Side-chain replacements in a nanobody against a DUF1318 domain-containing protein

A glutamate, wedged in sequence between an alanine and a phenylalanine, lay within the helical site considered here, on a surface that mixed charged and nonpolar side chains. The target was a DUF1318 domain-containing protein from Pseudomonadota, and the binder was a nanobody (VHH).

Target sequence: MKTLIKACLLSLLLMTHATFAADLSTAKQQGWVGEQNNGYLGLVRSDAPADVKALLADVNAQRKAEFTQIARKNGIAEAEAARIFAREAETRTVPGNYIQNPAGGWVKK

Starting nanobody: DVQLVESGGGLVQPGGSLRLSCAASGRPIVRYVMGWFRQAPGKEREFIGAISPHGSTTYYAVSEKGRFTISRDNSKNTLYLQMNSLRPEDTAVYYCAAADTIDITINEAEYEYWGQGTLVTVSS

Predicted starting complex, target first:
Amino acid sequence: MKTLIKACLLSLLLMTHATFAADLSTAKQQGWVGEQNNGYLGLVRSDAPADVKALLADVNAQRKAEFTQIARKNGIAEAEAARIFAREAETRTVPGNYIQNPAGGWVKK
Amino acid sequence: DVQLVESGGGLVQPGGSLRLSCAASGRPIVRYVMGWFRQAPGKEREFIGAISPHGSTTYYAVSEKGRFTISRDNSKNTLYLQMNSLRPEDTAVYYCAAADTIDITINEAEYEYWGQGTLVTVSS
Repeated sequence: MKTLIKACLLSLLLMTHATFAADLSTAKQQGWVGEQNNGYLGLVRSDAPADVKALLADVNAQRKAEFTQIARKNGIAEAEAARIFAREAETRTVPGNYIQNPAGGWVKK
Repeated sequence: DVQLVESGGGLVQPGGSLRLSCAASGRPIVRYVMGWFRQAPGKEREFIGAISPHGSTTYYAVSEKGRFTISRDNSKNTLYLQMNSLRPEDTAVYYCAAADTIDITINEAEYEYWGQGTLVTVSS
């Protein structure tokens, strides 16, 4: 157990200096998640690993809290704050990552 | 270009707290994912955590979970790192960095702009 734990810790250290599925940049690059038109992340593939699904849920929860605050401060609907973010997210998505087209389908940028 | 200057480092006793600041100039940091990194003597630089451009998302290295808090004040063009329950192992030079992306990343190579660092020494 201690040897296995040490090996797992070493692997985590190597993962912190390499591309990891556990961060959003990597999850997008691997084609698991993409930017939806509504300002929230969506699953591009339904068979995404559990850690990717957990990451998506965590990011979306944090985004929702921020959109609520922005909406309150600026006197706009929460969905409007989210759509403003969605336009920025689409513009800044790197080539090869997924965005939604106007019809709601996934496309690589 | 973005110029980043860290401050707030110094000597602190084990169990203590310290708040680091990263003042940015040249461009508003609202565009960038902002990250904190550190480098202990004789070791490779390691990722501490990052925060998205508008502060909607934070991500922390597992080893730092619960002790460190990243925040940003885009109106003051400043990034912060609150460090609690400090240990001698936290002794390092702490760097802030900026990546031109909306997606939080732990990959050091994605961070284009770096501060000079501020030394934190945790010693009894």

All structures and rankings below were predicted by a model, and none came from an experiment. Residues were numbered sequentially along each chain, without an antibody numbering scheme. Each variant was built on the current lead and compared with it. At first that was the starting nanobody, which could not be placed on the target with confidence.

1. P53Y/S56D, a pair of replacements in the binder's CDR2, ranked worse than the start. The first exchanged a backbone-restraining proline for a large aromatic residue, and the second put a negative charge where a small hydroxyl had been. Neither design had a reliable placement, so contacts could not explain the drop or divide it between the two changes.

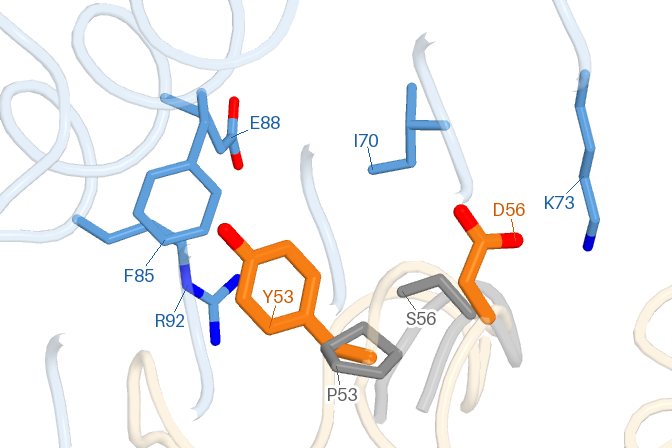
P53Y/S56D with the old side chains in gray, the new ones in orange, and target residues I70, K73, F85, E88 and R92 in blue. Only one of the repeated predictions is pictured each time, with dashes for its possible hydrogen bonds; some don't hold up in repeat predictions, and the text doesn't count them.

2. R31E reversed a charge in CDR1, and the variant ranked worse. A long basic side chain became a shorter acidic one, which would seek opposite partners on the target. With the binding geometry uncertain before and after, no particular lost interaction could be identified.

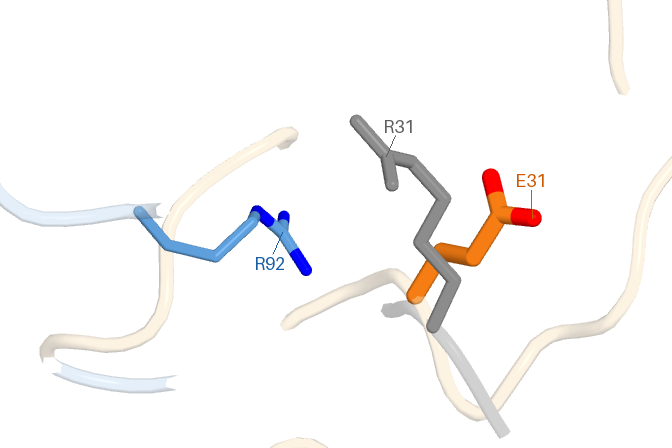
The binder's R31E replacement beside target R92.

3. I102V, in CDR3, also ranked worse. Valine kept the branched, nonpolar character of isoleucine with one carbon fewer. The nanobody still had no dependable position on the target, which left the cost of this small trim unexplained.

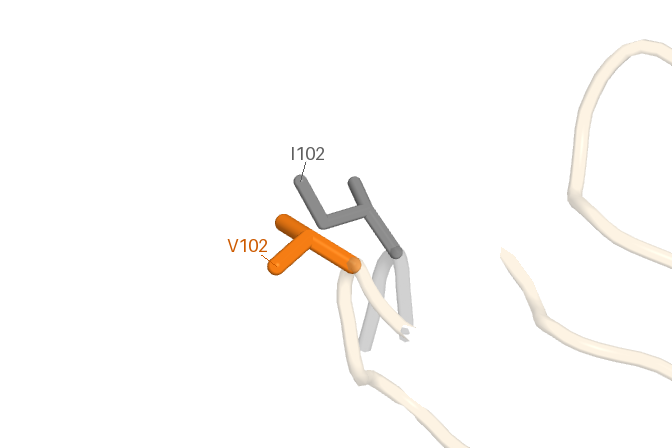
A close view of I102V in the binder.

4. With Y59I in CDR2, the design ranked worse than the start. An aromatic ring and its hydroxyl gave way to a branched aliphatic group. The modelled complex was too uncertain to show whether this mattered at the interface or within the nanobody.

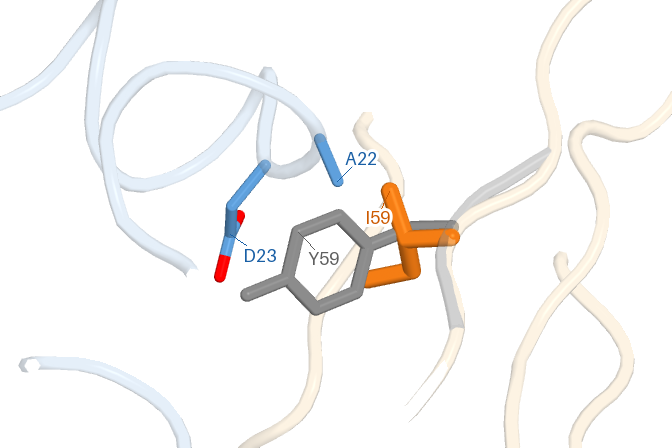
Y59I shown with target residues A22 and D23.

5. G55D/D100S changed CDR2 and CDR3 together and ranked worse, so the start remained the current lead. One loop gained a carboxylate at the expense of a flexible glycine, while the other lost one, leaving the net charge unchanged. There were no trustworthy contacts to interpret, and neither replacement was tested alone.

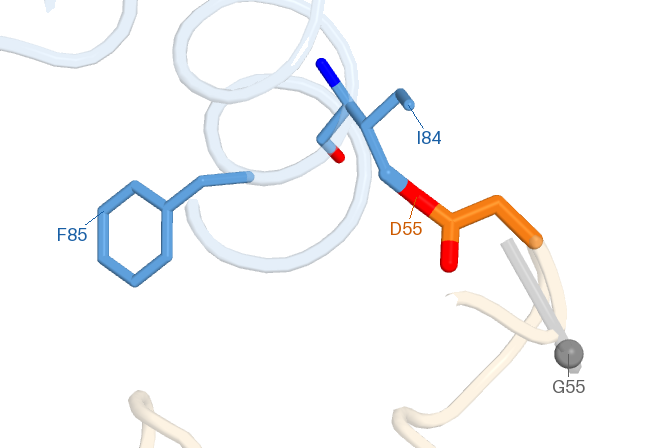
The G55D replacement with target I84 and F85.

6. T57N/T58S, at adjacent CDR2 positions, ranked better and became the current lead. The nanobody now took up a well-defined position in the prediction. Its N57 lay against target Q62 and hydrogen-bonded to that residue's backbone, while binder S58 made no consistent contact with the target. An asparagine amide reaches farther than a threonine hydroxyl, which may have suited this stretch of helix. Removing two beta-branched residues could also have let the loop settle differently, so the credit belonged to the pair, and both were carried forward.

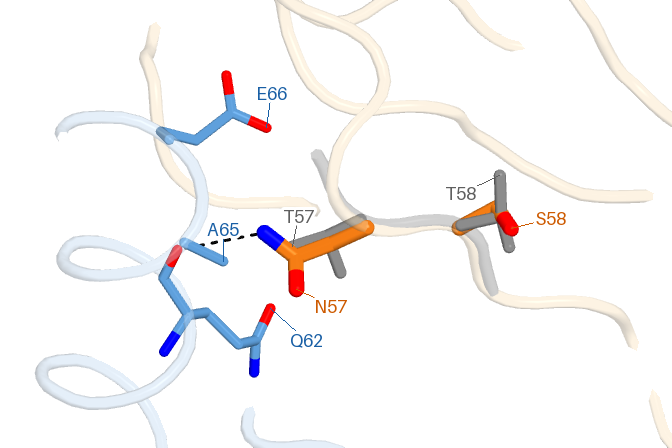
T57N/T58S alongside target residues Q62, A65 and E66.

7. S56A removed a hydroxyl from CDR2, and the result ranked far better. The serine had hydrogen-bonded to the backbone of target A65 and rested against A65 and E66. Alanine gave up that bond but kept both packing contacts and its own backbone hydrogen bond to E66, and it also met target Q69. The nanobody shifted, bringing its D103 against target V59 and its E110 near the like-charged target D23. A methyl group probably suited this close approach to the helix, since a hydroxyl must shed water to enter an interface and its hydrogen bond does not always repay that cost. S56A joined T57N/T58S in the current lead.

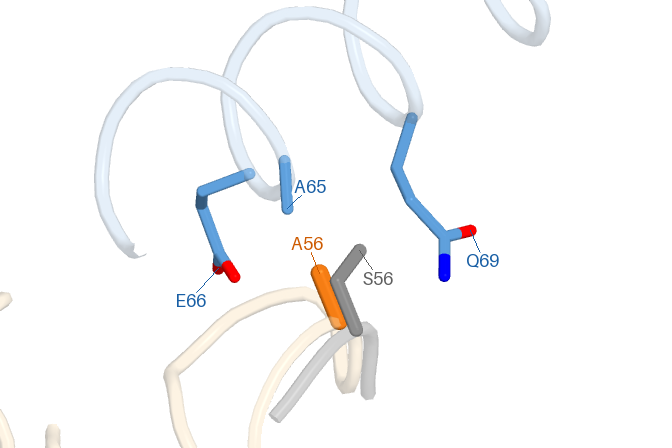
S56A with A65, E66 and Q69 of the target.

8. H54L/I102V, spanning CDR2 and CDR3, ranked far worse. In the current lead, binder H54 had leaned on target E66 and I70, with a hydrogen bond from its backbone to E66, and binder I102 had sat against target R63 and F85. The variant could no longer be placed reliably. Reshaping both packing residues at once may have removed too much support. I102V alone had ranked worse in variant 3, but on a different background, so its share of this loss was unknown.

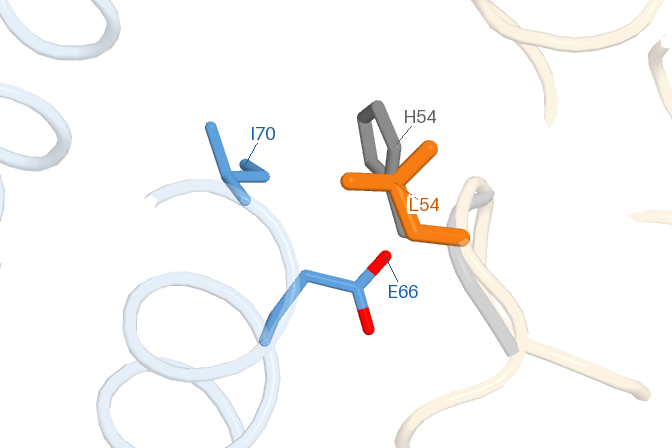
The H54L replacement next to target E66 and I70.

9. S52L, in CDR2, ranked far worse than the current lead. The serine had made a hydrogen bond to target E66, and with leucine the prediction no longer settled on a convincing complex. Leucine is bulkier and has no side-chain donor for a carboxylate, so crowding and the missing hydrogen bond were both plausible causes.

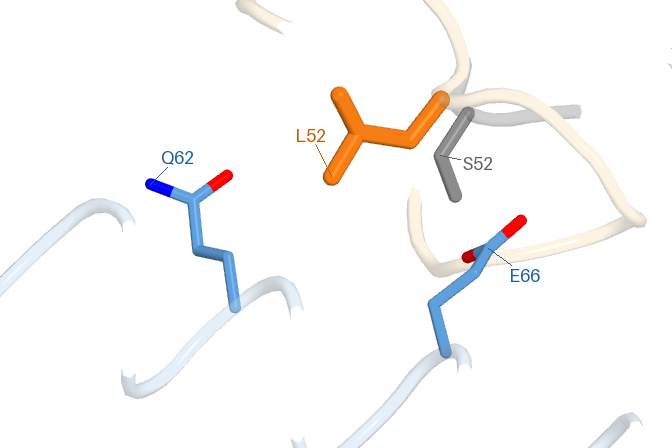
S52L viewed with target residues Q62 and E66.

10. N57S/E110D shortened one side chain in CDR2 and another in CDR3, and the variant ranked far worse. Where N57 had packed against target Q62 and bonded to its backbone, serine only grazed Q62, A65 and E66. Binder E110 had been near target D23, whereas aspartate just brushed target S25. A new contact between binder H54 and target Q69 did not make up the difference. Losing the asparagine's hold on the helix was a reasonable explanation, although the paired change prevented a firm assignment.

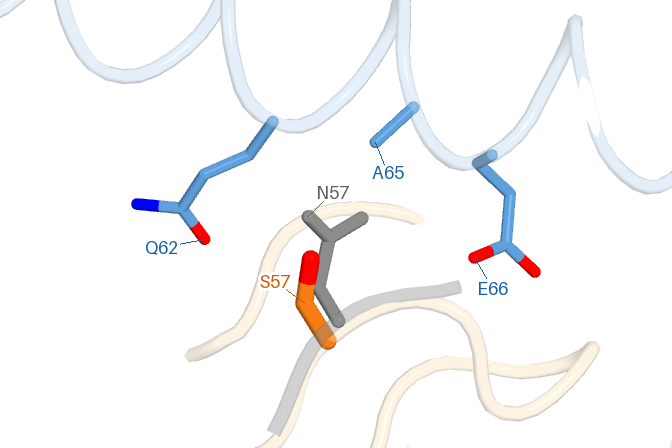
The N57S replacement with target Q62, A65 and E66.

11. The CDR1 replacement R31N ranked far worse. Arginine had formed a salt bridge with target E88 and lain along target R92, to which its backbone also hydrogen-bonded, despite the two positive charges being close. With asparagine, the nanobody's position became uncertain. The short, neutral amide presumably lacked both the reach and the charge to engage E88. That reading also fitted R31E, which had removed the positive charge from the starting design.

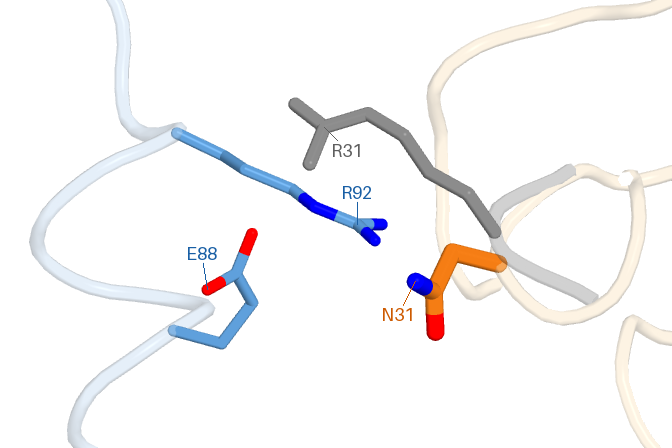
R31N shown with E88 and R92 of the target.

12. S52R/I106V, in CDR2 and CDR3 respectively, ranked far worse. Arginine lay against target E66 without reproducing the serine's hydrogen bond, and the nanobody adopted a different orientation. Binder position 106 had no persistent target contact as either isoleucine or valine. A basic residue facing a glutamate might look attractive, but its bulk may have outweighed any benefit from charge. This agreed with S52L, though an effect of I106V could not be excluded.

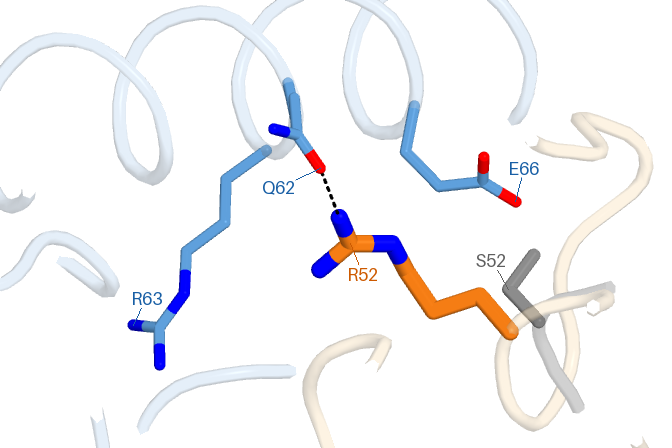
The S52R replacement with target residues Q62, R63 and E66.

13. I104Y put an aromatic ring into CDR3 and ranked far worse. Both the old and new side chains made only glancing contact with target Q62. Elsewhere, the backbone of binder H54 gained a hydrogen bond to target Q69, and binder E110 gained one to target S25. These contacts did not account for the large drop, a reminder that added hydrogen bonds need not improve a design.

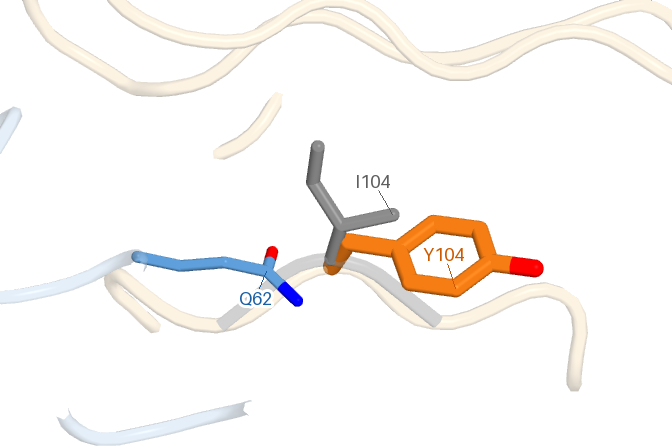
I104Y in the binder, with target Q62.

14. I102F introduced an aromatic ring at another CDR3 position, and this variant ranked better. Isoleucine had contacted target R63 and F85. Phenylalanine kept both and extended to target E66, F67 and I70, while binder N57 gained a hydrogen bond to E66. The larger, flat side chain appeared to fill a patch formed by two phenylalanines, an isoleucine and the aliphatic stems of charged residues. A preference for more nonpolar surface here was also consistent with the poorer rankings of both variants containing I102V. I102F was carried forward with S56A/T57N/T58S.

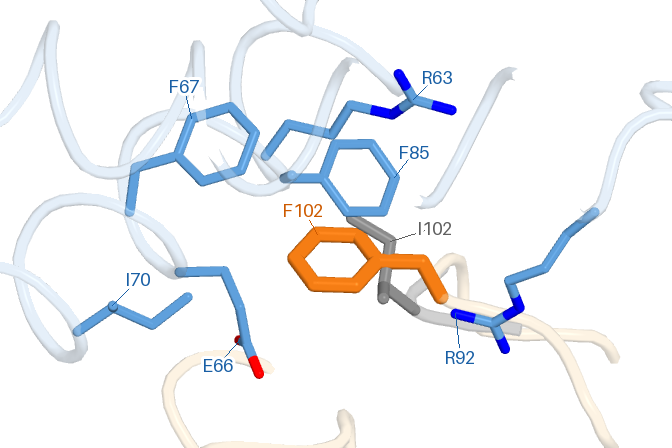
I102F among target residues R63, E66, F67, I70, F85 and R92.

15. With A56N in CDR2, the design ranked far worse than the new lead. Alanine had fitted against target A65 and E66 while its backbone hydrogen-bonded to E66. Asparagine retained only the packing against E66, in a different overall arrangement of the complex. Taken with S56A, this suggested that a small, nonpolar side chain let the loop backbone approach the helix, and that a larger polar one interfered.

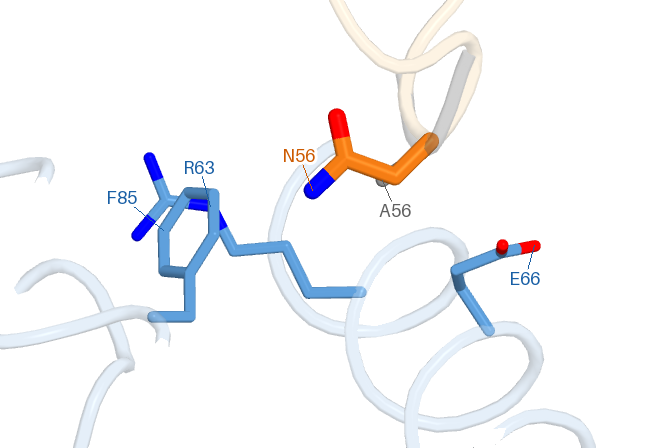
A56N shown with target R63, E66 and F85.

16. S52K placed a long, basic side chain in CDR2 and ranked far worse. The serine's hydrogen bond to target E66 went with it, and no credible placement remained. Because lysine was the only change, this was cleaner evidence than variant 12 that opposite charge was not enough here. Leucine, arginine and lysine were all much larger than serine, pointing to limited room as the likely common problem.

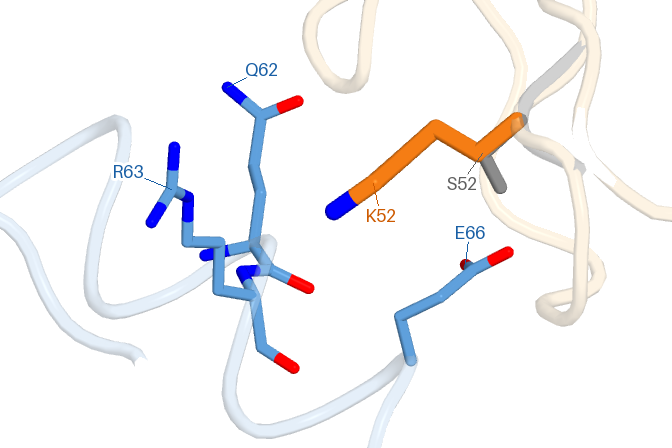
S52K with Q62, R63 and E66 of the target.

17. T101Y, in CDR3, ranked about the same and was not kept. Threonine had only skimmed target R92, and tyrosine made similarly marginal contact with R92 and S25. The position seemed to lie at the edge of the interface, where a ring could be accommodated without finding much to do, even though it was next in sequence to the binder's well-packed F102.

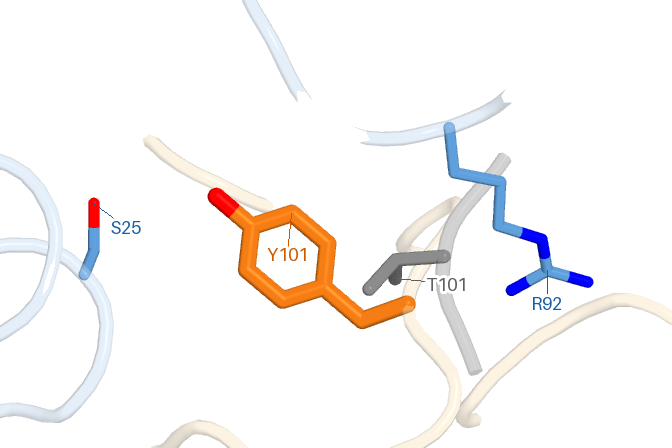
T101Y alongside target residues S25 and R92.

18. E110R reversed a charge in CDR3, and the variant ranked far worse. In the current lead the glutamate hydrogen-bonded to target S25, which arginine scarcely reached. The nanobody moved, gaining a hydrogen bond from its S58 backbone to target Q62 and contacts from its F102 to target A89 and R92. In exchange, binder R31 lost its salt bridge to target E88, and binder S52 and the H54 backbone lost their hydrogen bonds to target E66. The earlier proximity of target D23 might have suggested a positive charge here, but the reversal apparently unsettled polar contacts in the other loops.

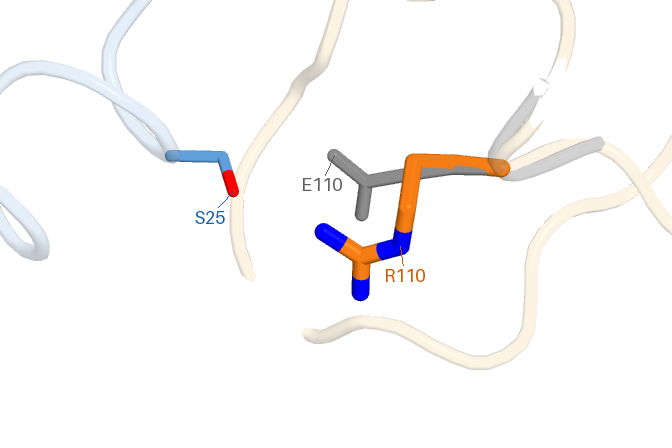
The binder's E110R replacement with target S25.

The best design overall was variant 14, carrying S56A/T57N/T58S/I102F. It ranked far better than the start and had a confidently predicted interface.

Final sequence: DVQLVESGGGLVQPGGSLRLSCAASGRPIVRYVMGWFRQAPGKEREFIGAISPHGANSYYAVSEKGRFTISRDNSKNTLYLQMNSLRPEDTAVYYCAAADTFDITINEAEYEYWGQGTLVTVSS

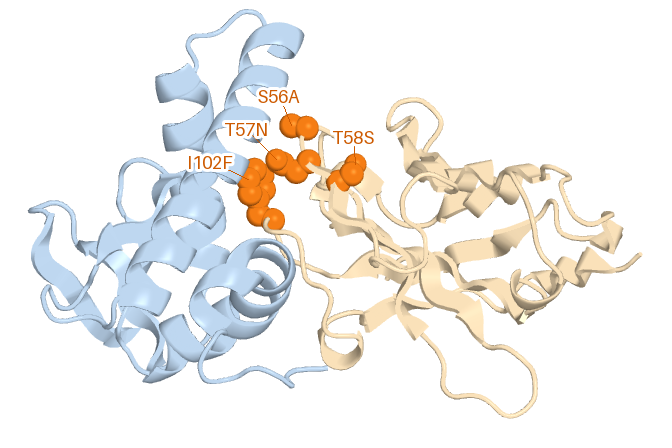
The whole final complex, with the target in pale blue, the binder in pale orange and the side chains that differ from the start as orange spheres.

The predictions favored a compact CDR2 held close to the target helix around E66. On the binder, that meant a small hydrogen-bonding serine at 52, a small nonpolar alanine at 56, and an asparagine at 57 that reached both target E66 and the backbone of Q62. Binder H54 rested on target E66 and I70, and the backbones of binder residues 54 and 56 also bonded to E66. In CDR3, the preferred residue at 102 was phenylalanine, covering the target patch around F67, I70 and F85.

Around that center, the modelled interface paired complementary charges: binder R31 with target E88, binder D100 with target R92, and binder D103 with target R63. D103 also lay against target L24 and V59, and in the final design binder I106 met target A18 and A22 while binder E110 bonded to target S25. The case for the side chains at 54, 57, 100, 103 and 106 rested partly or wholly on contacts, since none was replaced alone.

The rankings argued against bulk at binder position 52, even with a charge opposite to target E66, and against a larger polar residue at 56. They also disfavored removing the arginine at 31, shrinking 102, placing tyrosine at 104 and reversing the charge at 110. An added aromatic ring improved the prediction only at 102, where the target offered a nonpolar surface to receive it.